The target, a DUF1801 domain-containing protein from an unclassified Psychrosphaera: MQYDVNTPEHYVAALEDDWRKEKLLLLQQKILEMAPETELSINYKMLCFKINDIVMCHLNAQKNTVSLYVGNISKVDPTGQLLKGYNLGKGCIRLSKTKSITNENFTSFLTKMVTMGRSGIDLSC

The starting design, a 70-residue minibinder: MLIEKLIEIILEKFKELMKKKGIKPEYPKIIRVVQDYLEKNGIDLSDDEIEKMVDYLQEKLEEFEKELNQ

A model of the two together, with the target as the first chain:
Amino acid sequence: MQYDVNTPEHYVAALEDDWRKEKLLLLQQKILEMAPETELSINYKMLCFKINDIVMCHLNAQKNTVSLYVGNISKVDPTGQLLKGYNLGKGCIRLSKTKSITNENFTSFLTKMVTMGRSGIDLSC
Amino acid sequence: MLIEKLIEIILEKFKELMKKKGIKPEYPKIIRVVQDYLEKNGIDLSDDEIEKMVDYLQEKLEEFEKELNQ
């Protein structure tokens, strides 16, 4: 899905009131709680998370998934153990309705992603 | 329009940008451009179909990047 919006507030207002909105907002909340200094904006018609002017990830609700875009997942999860069992593309984590984002391993992935972004590590490659 | 033809059009667009800019497009830009082209052409694909297109495009652009760096 593409939402024709210019601000994070308008993005959230444009979301359908379903499981994708719930999961997207919970994921956003988890990231912002881990790193309150995170700047949230819109880029490519998606939520864009930056720390110190470095893009950390993008987040978007699709028709049937919530997608978290992290350029180089292998930098964050080099063994693949944190995201074991998740549906991964070449730079995205595709979250279905039933896929958890509150379990220990996924939370550890987010924590590592935030820590690396905070340290200035380029995750785009 | 055939999906295969659309894929080639998009791939050539990104190859041209890579030659001009010297940087490969990031995944969220690729999916946004794919979705823009699908909308312009009135094509309604599932999330899985769109993601397969984007994964294919990213793979081909990685191959092209290696060719450019030789």
């Amino acid at each position: 899905m593409q939402y024709d919006v210019n601000t994070p507030e308008h993005y959230v207002a444009a979301l359908e009131d379903d499981w994708r909105k719930e999961k997207l907002l919970l994921l956003q909340q988890k990231i912002l709680e881990m790193a309150p200094e995170t700047e949230l904006s819109i880029n490519y018609k998606m939520l864009c998370f930056k720390i110190n002017d470095i893009v950390m990830c993008h987040l978007n609700a699709q028709k049937n998934t919530v997608s978290l875009y992290v350029g180089n997942i292998s930098k964050v999860d080099p063994t693949g153990q944190l995201l074991k069992g998740y549906n991964l593309g070449k730079g995205c984590i595709r979250l279905s309705k039933t896929k958890s984002i509150t379990n220990e391993n996924f939370t550890s992935f987010l924590t590592k992603m935030v820590t690396m972004g905070r340290s200035g590590i380029d995750l785009s490659c | 329009m055939l999906i295969e033809k659309l894929i080639e059009i998009i791939l050539e667009k990104f190859k041209e940008l890579m030659k001009k800019k010297g940087i490969k497009p990031e995944y969220p830009k690729i999916i946004r451009v794919v979705q823009d082209y699908l909308e312009k052409n009135g094509i309604d694909l599932s999330d899985d179909e769109i993601e397969k297109m984007v994964d294919y495009l990213q793979e081909k652009l990685e191959e092209f990047e290696k060719e450019l760096n030789q």

The site spans target strands bearing Met46, His58, Gln62, Thr65, Tyr69 and Arg94, together with the N-terminus and loops containing Tyr44, Lys45, Lys63 and Lys90. The binder meets it with helices 2 and 3 and adjoining loops. All structures and binding outcomes here are computational predictions, not measurements. Each trial modifies the baseline, the best design so far.

## Trial 1: Glu51

In helix 3, p.Glu51Lys is predicted to be deleterious. Glu51 forms a salt bridge with target Arg94, whereas the lysine variant cannot be placed confidently on the target. Repulsion between the positive side chains is a plausible cause.

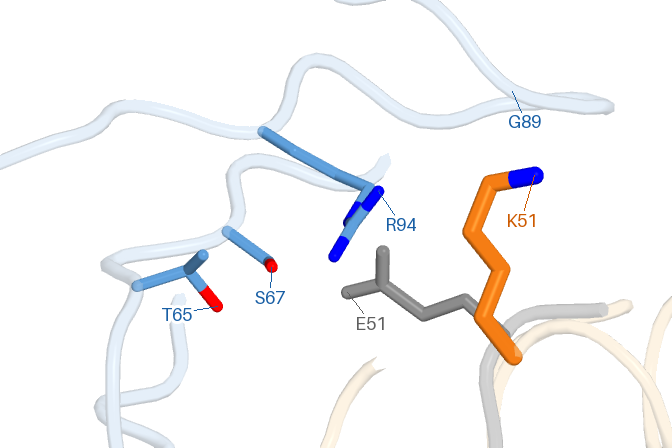
The p.Glu51Lys substitution near Thr65, Ser67 and Arg94, with the old side chain gray, the new one orange and target residues blue. The close-ups each come from a single predicted structure, whose polar contacts are dashed; the text counts only contacts that most of the models share.

## Trial 2: Arg32

With p.Arg32Tyr, in helix 2, predicted affinity rises. Arginine lies against target Tyr44 and Lys45, close to the latter's like charge. Tyrosine keeps both contacts and adds target Gln2, probably relieving repulsion while offering a broad packing surface. It joins the baseline.

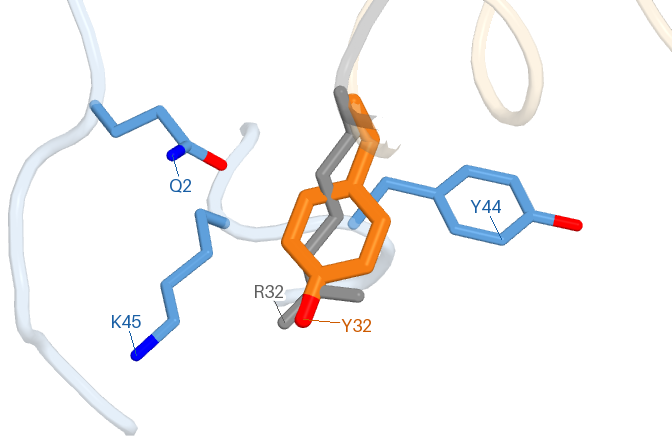
The p.Arg32Tyr substitution with target Gln2, Tyr44 and Lys45.

## Trial 3: Asp44, Leu45 and Glu59

Combining p.Asp44Gln and p.Leu45Phe, in the loop before helix 3, with p.Glu59Lys in that helix is disfavored by the calculation. Target Lys63 loses its salt bridge to binder position 44 and its hydrogen bond to the backbone of 45. Position 59 loses only a marginal contact with target Lys90. The loosened loop may be responsible, though no substitution is isolated.

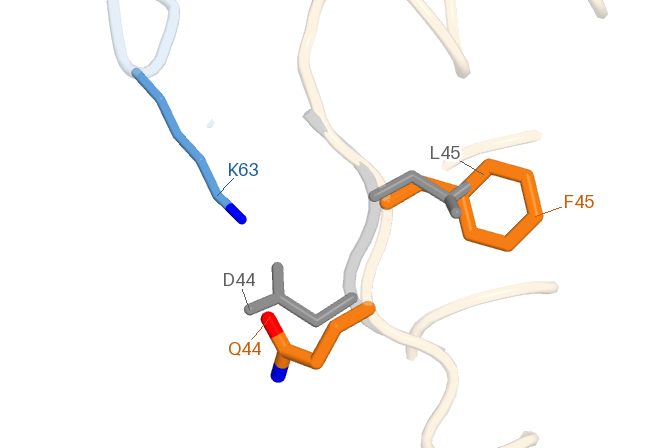
The p.Asp44Gln and p.Leu45Phe substitutions beside target Lys63.

## Trial 4: Lys29

The helix 2 substitution p.Lys29Glu is predicted to be neutral. Either side chain rests on target Tyr44, suggesting that charge matters little here. The baseline keeps lysine.

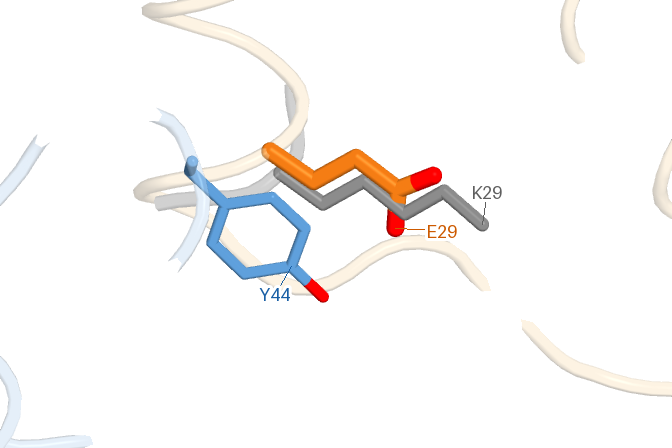
The p.Lys29Glu substitution beside target Tyr44.

## Trial 5: Glu51

The modelled interface improves with p.Glu51Asn. Asparagine gives up the salt bridge but still lies against target Arg94 and hydrogen-bonds to target Gln62, while binder Asp47 gains hydrogen bonds to target Thr65. Position 51 therefore seems not to need a negative charge. Asn51 is carried forward.

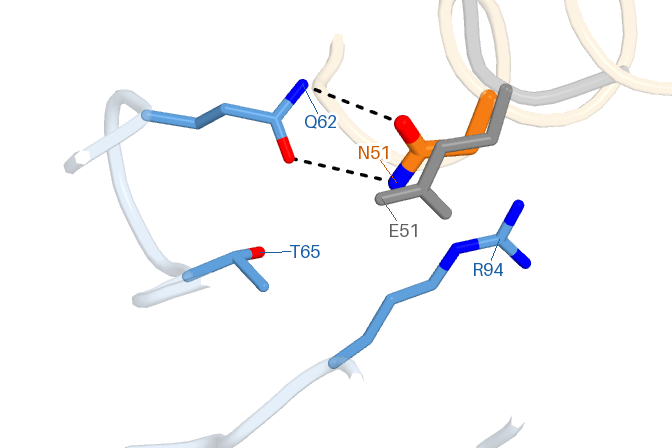
The p.Glu51Asn substitution with target Gln62, Thr65 and Arg94.

## Trial 6: Asp36 and Asn51

Together, p.Asp36Thr in helix 2 and p.Asn51Phe are favored by the calculation. Thr36 hydrogen-bonds to target Gln2, which aspartate only grazes in the baseline. Phe51 trades a hydrogen bond for packing across target Gln62, Thr65 and Arg94, whose side chains offer carbon surfaces to a ring. Either could account for the gain, and both are kept.

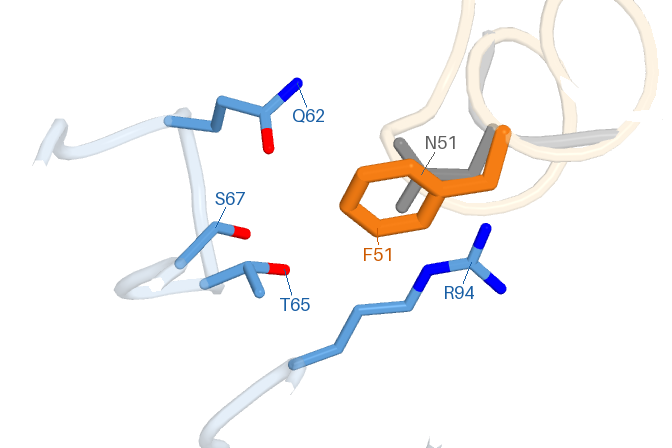
The p.Asn51Phe substitution with target Gln62, Thr65, Ser67 and Arg94.

## Trial 7: Asp47

In helix 3, p.Asp47Leu makes predicted affinity fall sharply. Aspartate hydrogen-bonds to the backbone of target Lys63, Asn64 and Thr65, and to the Thr65 side chain. Leucine cannot form these bonds and merely touches target Gln62. Binder Asp44 and Leu45 also release target Lys63, suggesting that Asp47 anchors the whole region.

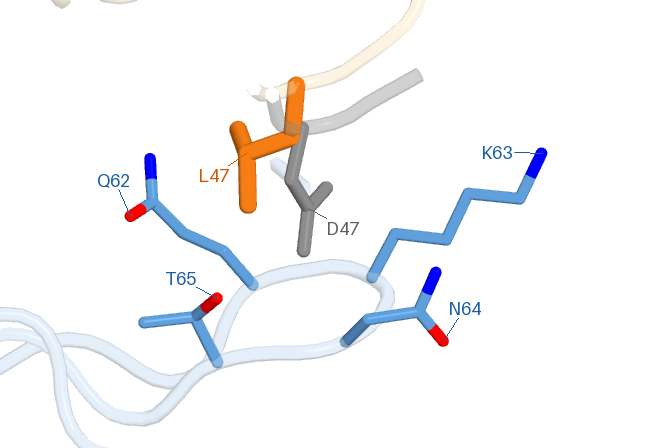
The p.Asp47Leu substitution against target Gln62, Lys63, Asn64 and Thr65.

## Trial 8: Asp47 and Asp55

Pairing p.Asp47Ser with p.Asp55Leu, also in helix 3, is predicted to be strongly deleterious. No reliable bound arrangement emerges. The pair removes both the carboxylate holding target residues 63–65 and the one bridging to target Arg94, so their contributions cannot be separated here.

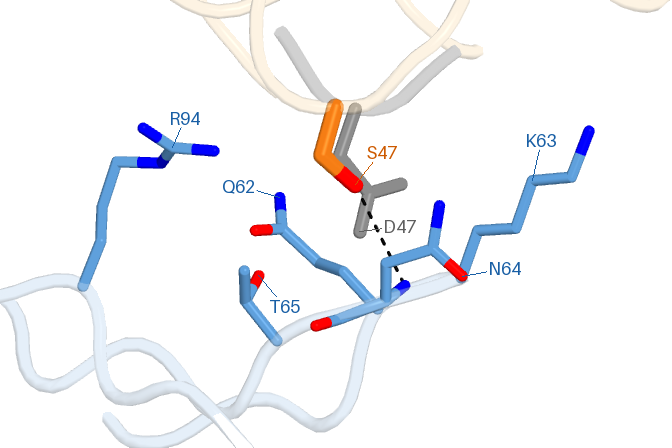
The p.Asp47Ser substitution with target residues 62–65 and Arg94.

## Trial 9: Gln35, Asp55 and Glu59

With p.Gln35Asn in helix 2, p.Asp55Glu and p.Glu59Ser, predicted affinity is lower. The shorter Asn35 still touches target Gln2 but loses the hydrogen bond to the target Met1 backbone. Glu55 preserves the bridge to target Arg94, and neither residue at 59 makes lasting contact. Altered reach at 35 or 55 might explain the decline.

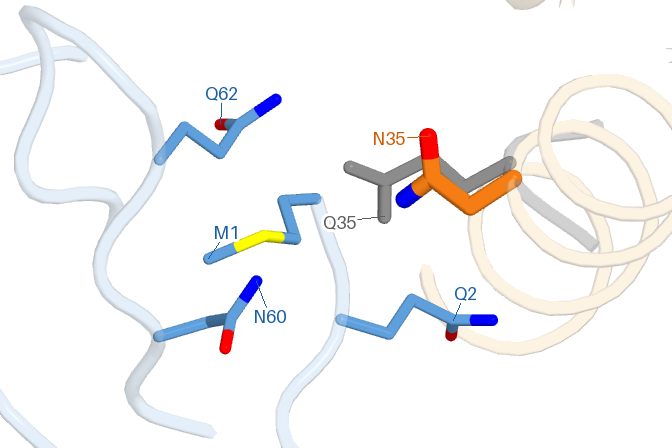
The p.Gln35Asn substitution with target Met1, Gln2, Asn60 and Gln62.

## Trial 10: Glu62

Shortening a helix 3 acid through p.Glu62Asp leaves predicted affinity essentially unchanged. Both residues form a salt bridge with target Lys90, whose flexibility presumably accommodates either length. Glu62 stays.

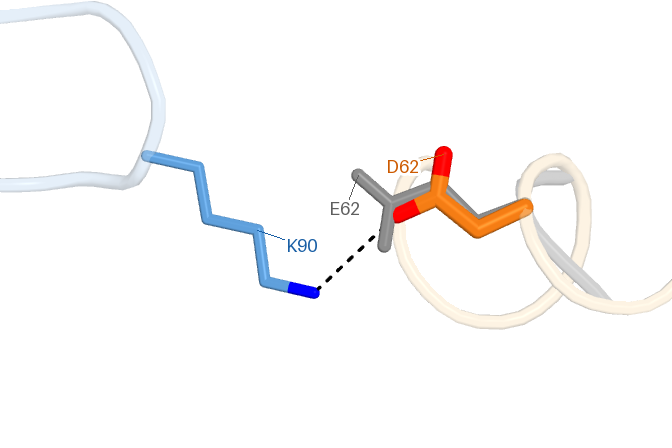
The p.Glu62Asp substitution beside target Lys90.

## Trial 11: Asp55

Under p.Asp55Leu alone, the modelled interface deteriorates severely. Leucine touches target Lys90 but cannot pair with target Arg94. Binder Tyr27 also loses a hydrogen bond to that arginine, and Phe51 leaves target Gln62 and Thr65. The salt bridge thus appears to support neighbouring contacts. Its loss could suffice to explain trial 8, leaving the effect of Ser47 unknown.

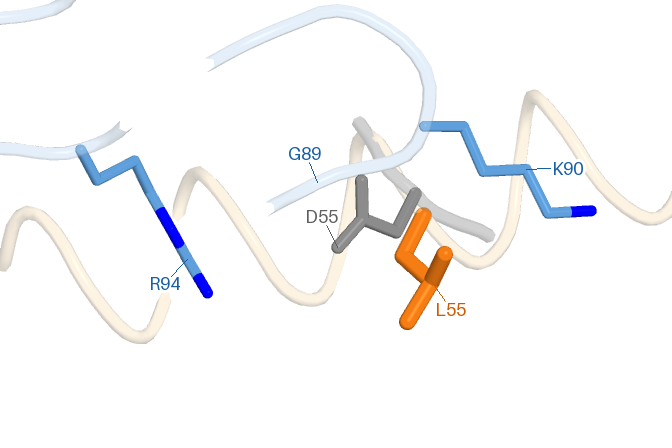
The p.Asp55Leu substitution with target Gly89, Lys90 and Arg94.

## Trial 12: Glu26, Thr36 and Asp47

The combination of p.Glu26Arg, in the loop before helix 2, p.Thr36Ser and p.Asp47Arg is strongly disfavored by the calculation. Position 26 moves from target Tyr44 to Ser124 and Cys125, while Ser36 retains the bond to target Gln2. Arg47 keeps bonds to target Asn64 and the Thr65 side chain but loses those to the Lys63 and Thr65 backbone. Trial 7 makes this disruption the likeliest cause, without proving it.

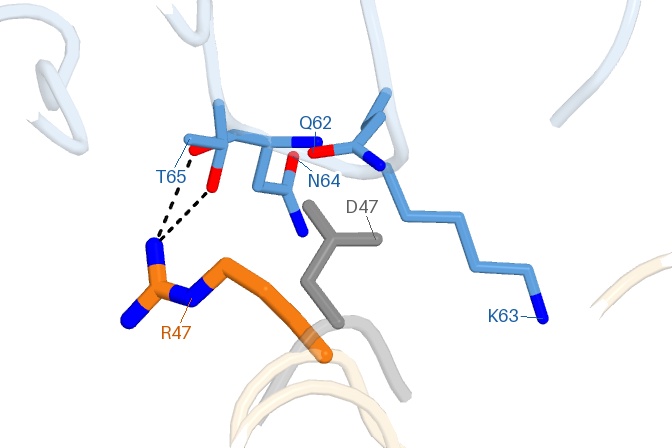
The p.Asp47Arg substitution against target Gln62, Lys63, Asn64 and Thr65.

## Trial 13: Lys29, Ile31 and Gln58

Introducing p.Lys29Glu and p.Ile31Thr in helix 2 with p.Gln58His in helix 3 is predicted to be beneficial. Glu29 stays on target Tyr44, and Thr31 contacts target Met46 in place of Tyr69. His58 keeps glutamine's contact with target Lys90 and adds Cys125, which binder Glu26 now engages instead of Tyr44. Since Glu29 alone is neutral in trial 4, the other substitutions are likelier contributors. All three enter the baseline.

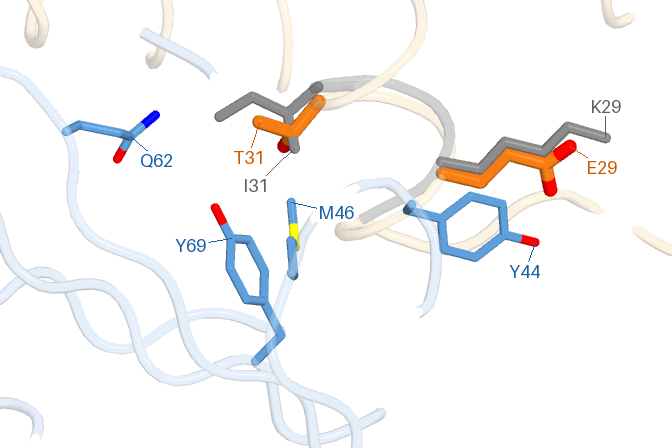
The p.Ile31Thr and p.Lys29Glu substitutions with target Tyr44, Met46, Gln62 and Tyr69.

## Trial 14: Lys24 and Phe51

Predicted affinity falls when the loop substitution p.Lys24Ile accompanies p.Phe51Tyr. Position 24 loses a faint contact with target Cys125. Tyr51 hydrogen-bonds to target Thr65 and Ser67 and packs against Cys92 and Arg94, but leaves Gln62. Meanwhile binder Tyr27 loses target Gly89, Cys92 and its bond to the Lys90 backbone. The new hydroxyl may gain bonds at the expense of Tyr27's fit, although its effect is not isolated.

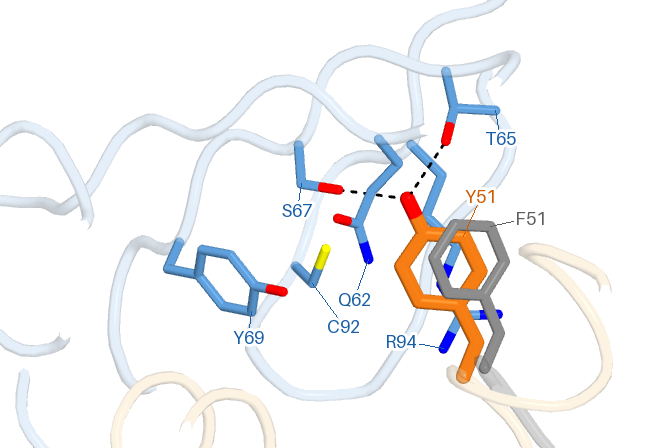
The p.Phe51Tyr substitution with target Gln62, Thr65, Ser67, Tyr69, Cys92 and Arg94.

## Trial 15: Gln35

The calculation is indifferent to p.Gln35Arg. Arginine loses the bond to the target Met1 backbone but keeps the Gln2 contact and the hydrogen bond to target Gln62. A long polar side chain may be sufficient here. Gln35 is retained.

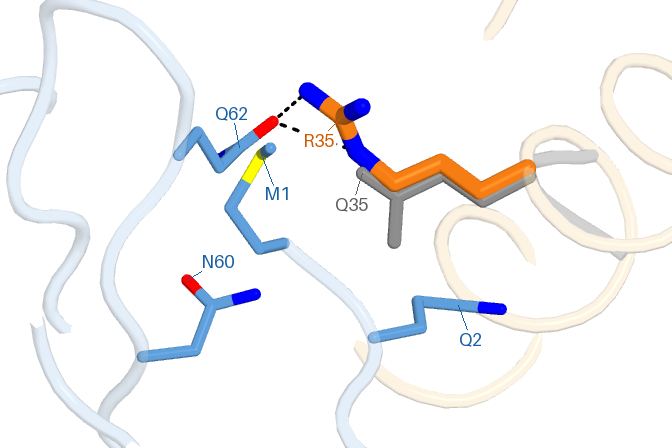
The p.Gln35Arg substitution with target Met1, Gln2, Asn60 and Gln62.

## Trial 16: Tyr27, Gln35 and Glu59

With p.Tyr27Ile in helix 2, p.Gln35Met and p.Glu59Asp, the modelled interface deteriorates. Tyrosine covers target Tyr69 and residues 89–92 and hydrogen-bonds to the Lys90 backbone, whereas isoleucine only touches Tyr69 and Lys90. Met35 lies against target Met1 and Gln2 without glutamine's hydrogen bonds. Asp59 gains a salt bridge to target Lys90, which apparently cannot offset these losses.

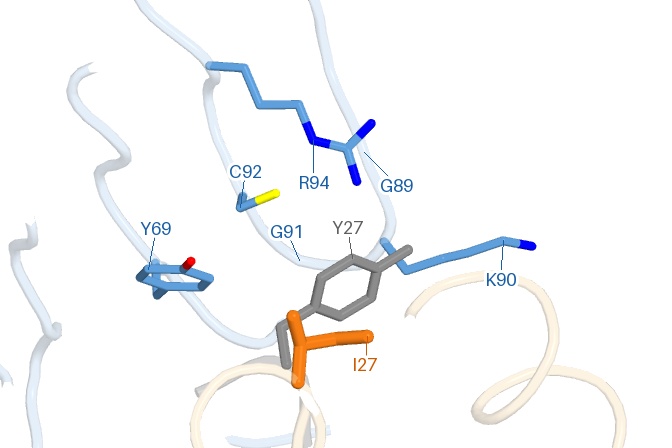
The p.Tyr27Ile substitution with target Tyr69, residues 89–92 and Arg94.

## What the predictions favor

The best design comes from trial 13 and carries p.Lys29Glu, p.Ile31Thr, p.Arg32Tyr, p.Asp36Thr, p.Glu51Phe and p.Gln58His. Its interface is confidently modelled, and its predicted affinity is far higher than the starting design's.

Its sequence: MLIEKLIEIILEKFKELMKKKGIKPEYPEITYVVQTYLEKNGIDLSDDEIFKMVDYLHEKLEEFEKELNQ

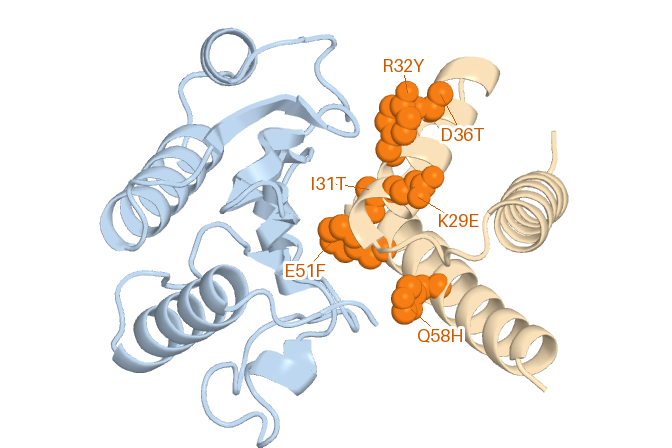
The whole final complex, with the target pale blue, the binder pale orange and side chains differing from the start as orange spheres.

The predictions most clearly favor two acidic anchors: binder Asp47 against the backbone of target residues 63–65, and Asp55 against target Arg94. Tyrosine at 32 suits target Gln2, Tyr44 and Lys45, and an uncharged residue at 51, asparagine or phenylalanine, suits the surface between target Gln62 and Arg94.

Support is less direct for binder Tyr27 against target residues 89–92, Asp44 beside target Lys63, and Thr31, Thr36 and His58. Binder Pro28 sits among target Tyr44, Met46, His58 and Tyr69 but is untested. Binder position 29 tolerates either charge, 35 accepts glutamine or arginine, and 62 accepts either acid.

The calculations argue against positive charge at binder positions 32 and 51, which face basic target residues, and above all against replacing either anchoring aspartate with a hydrophobic residue such as leucine.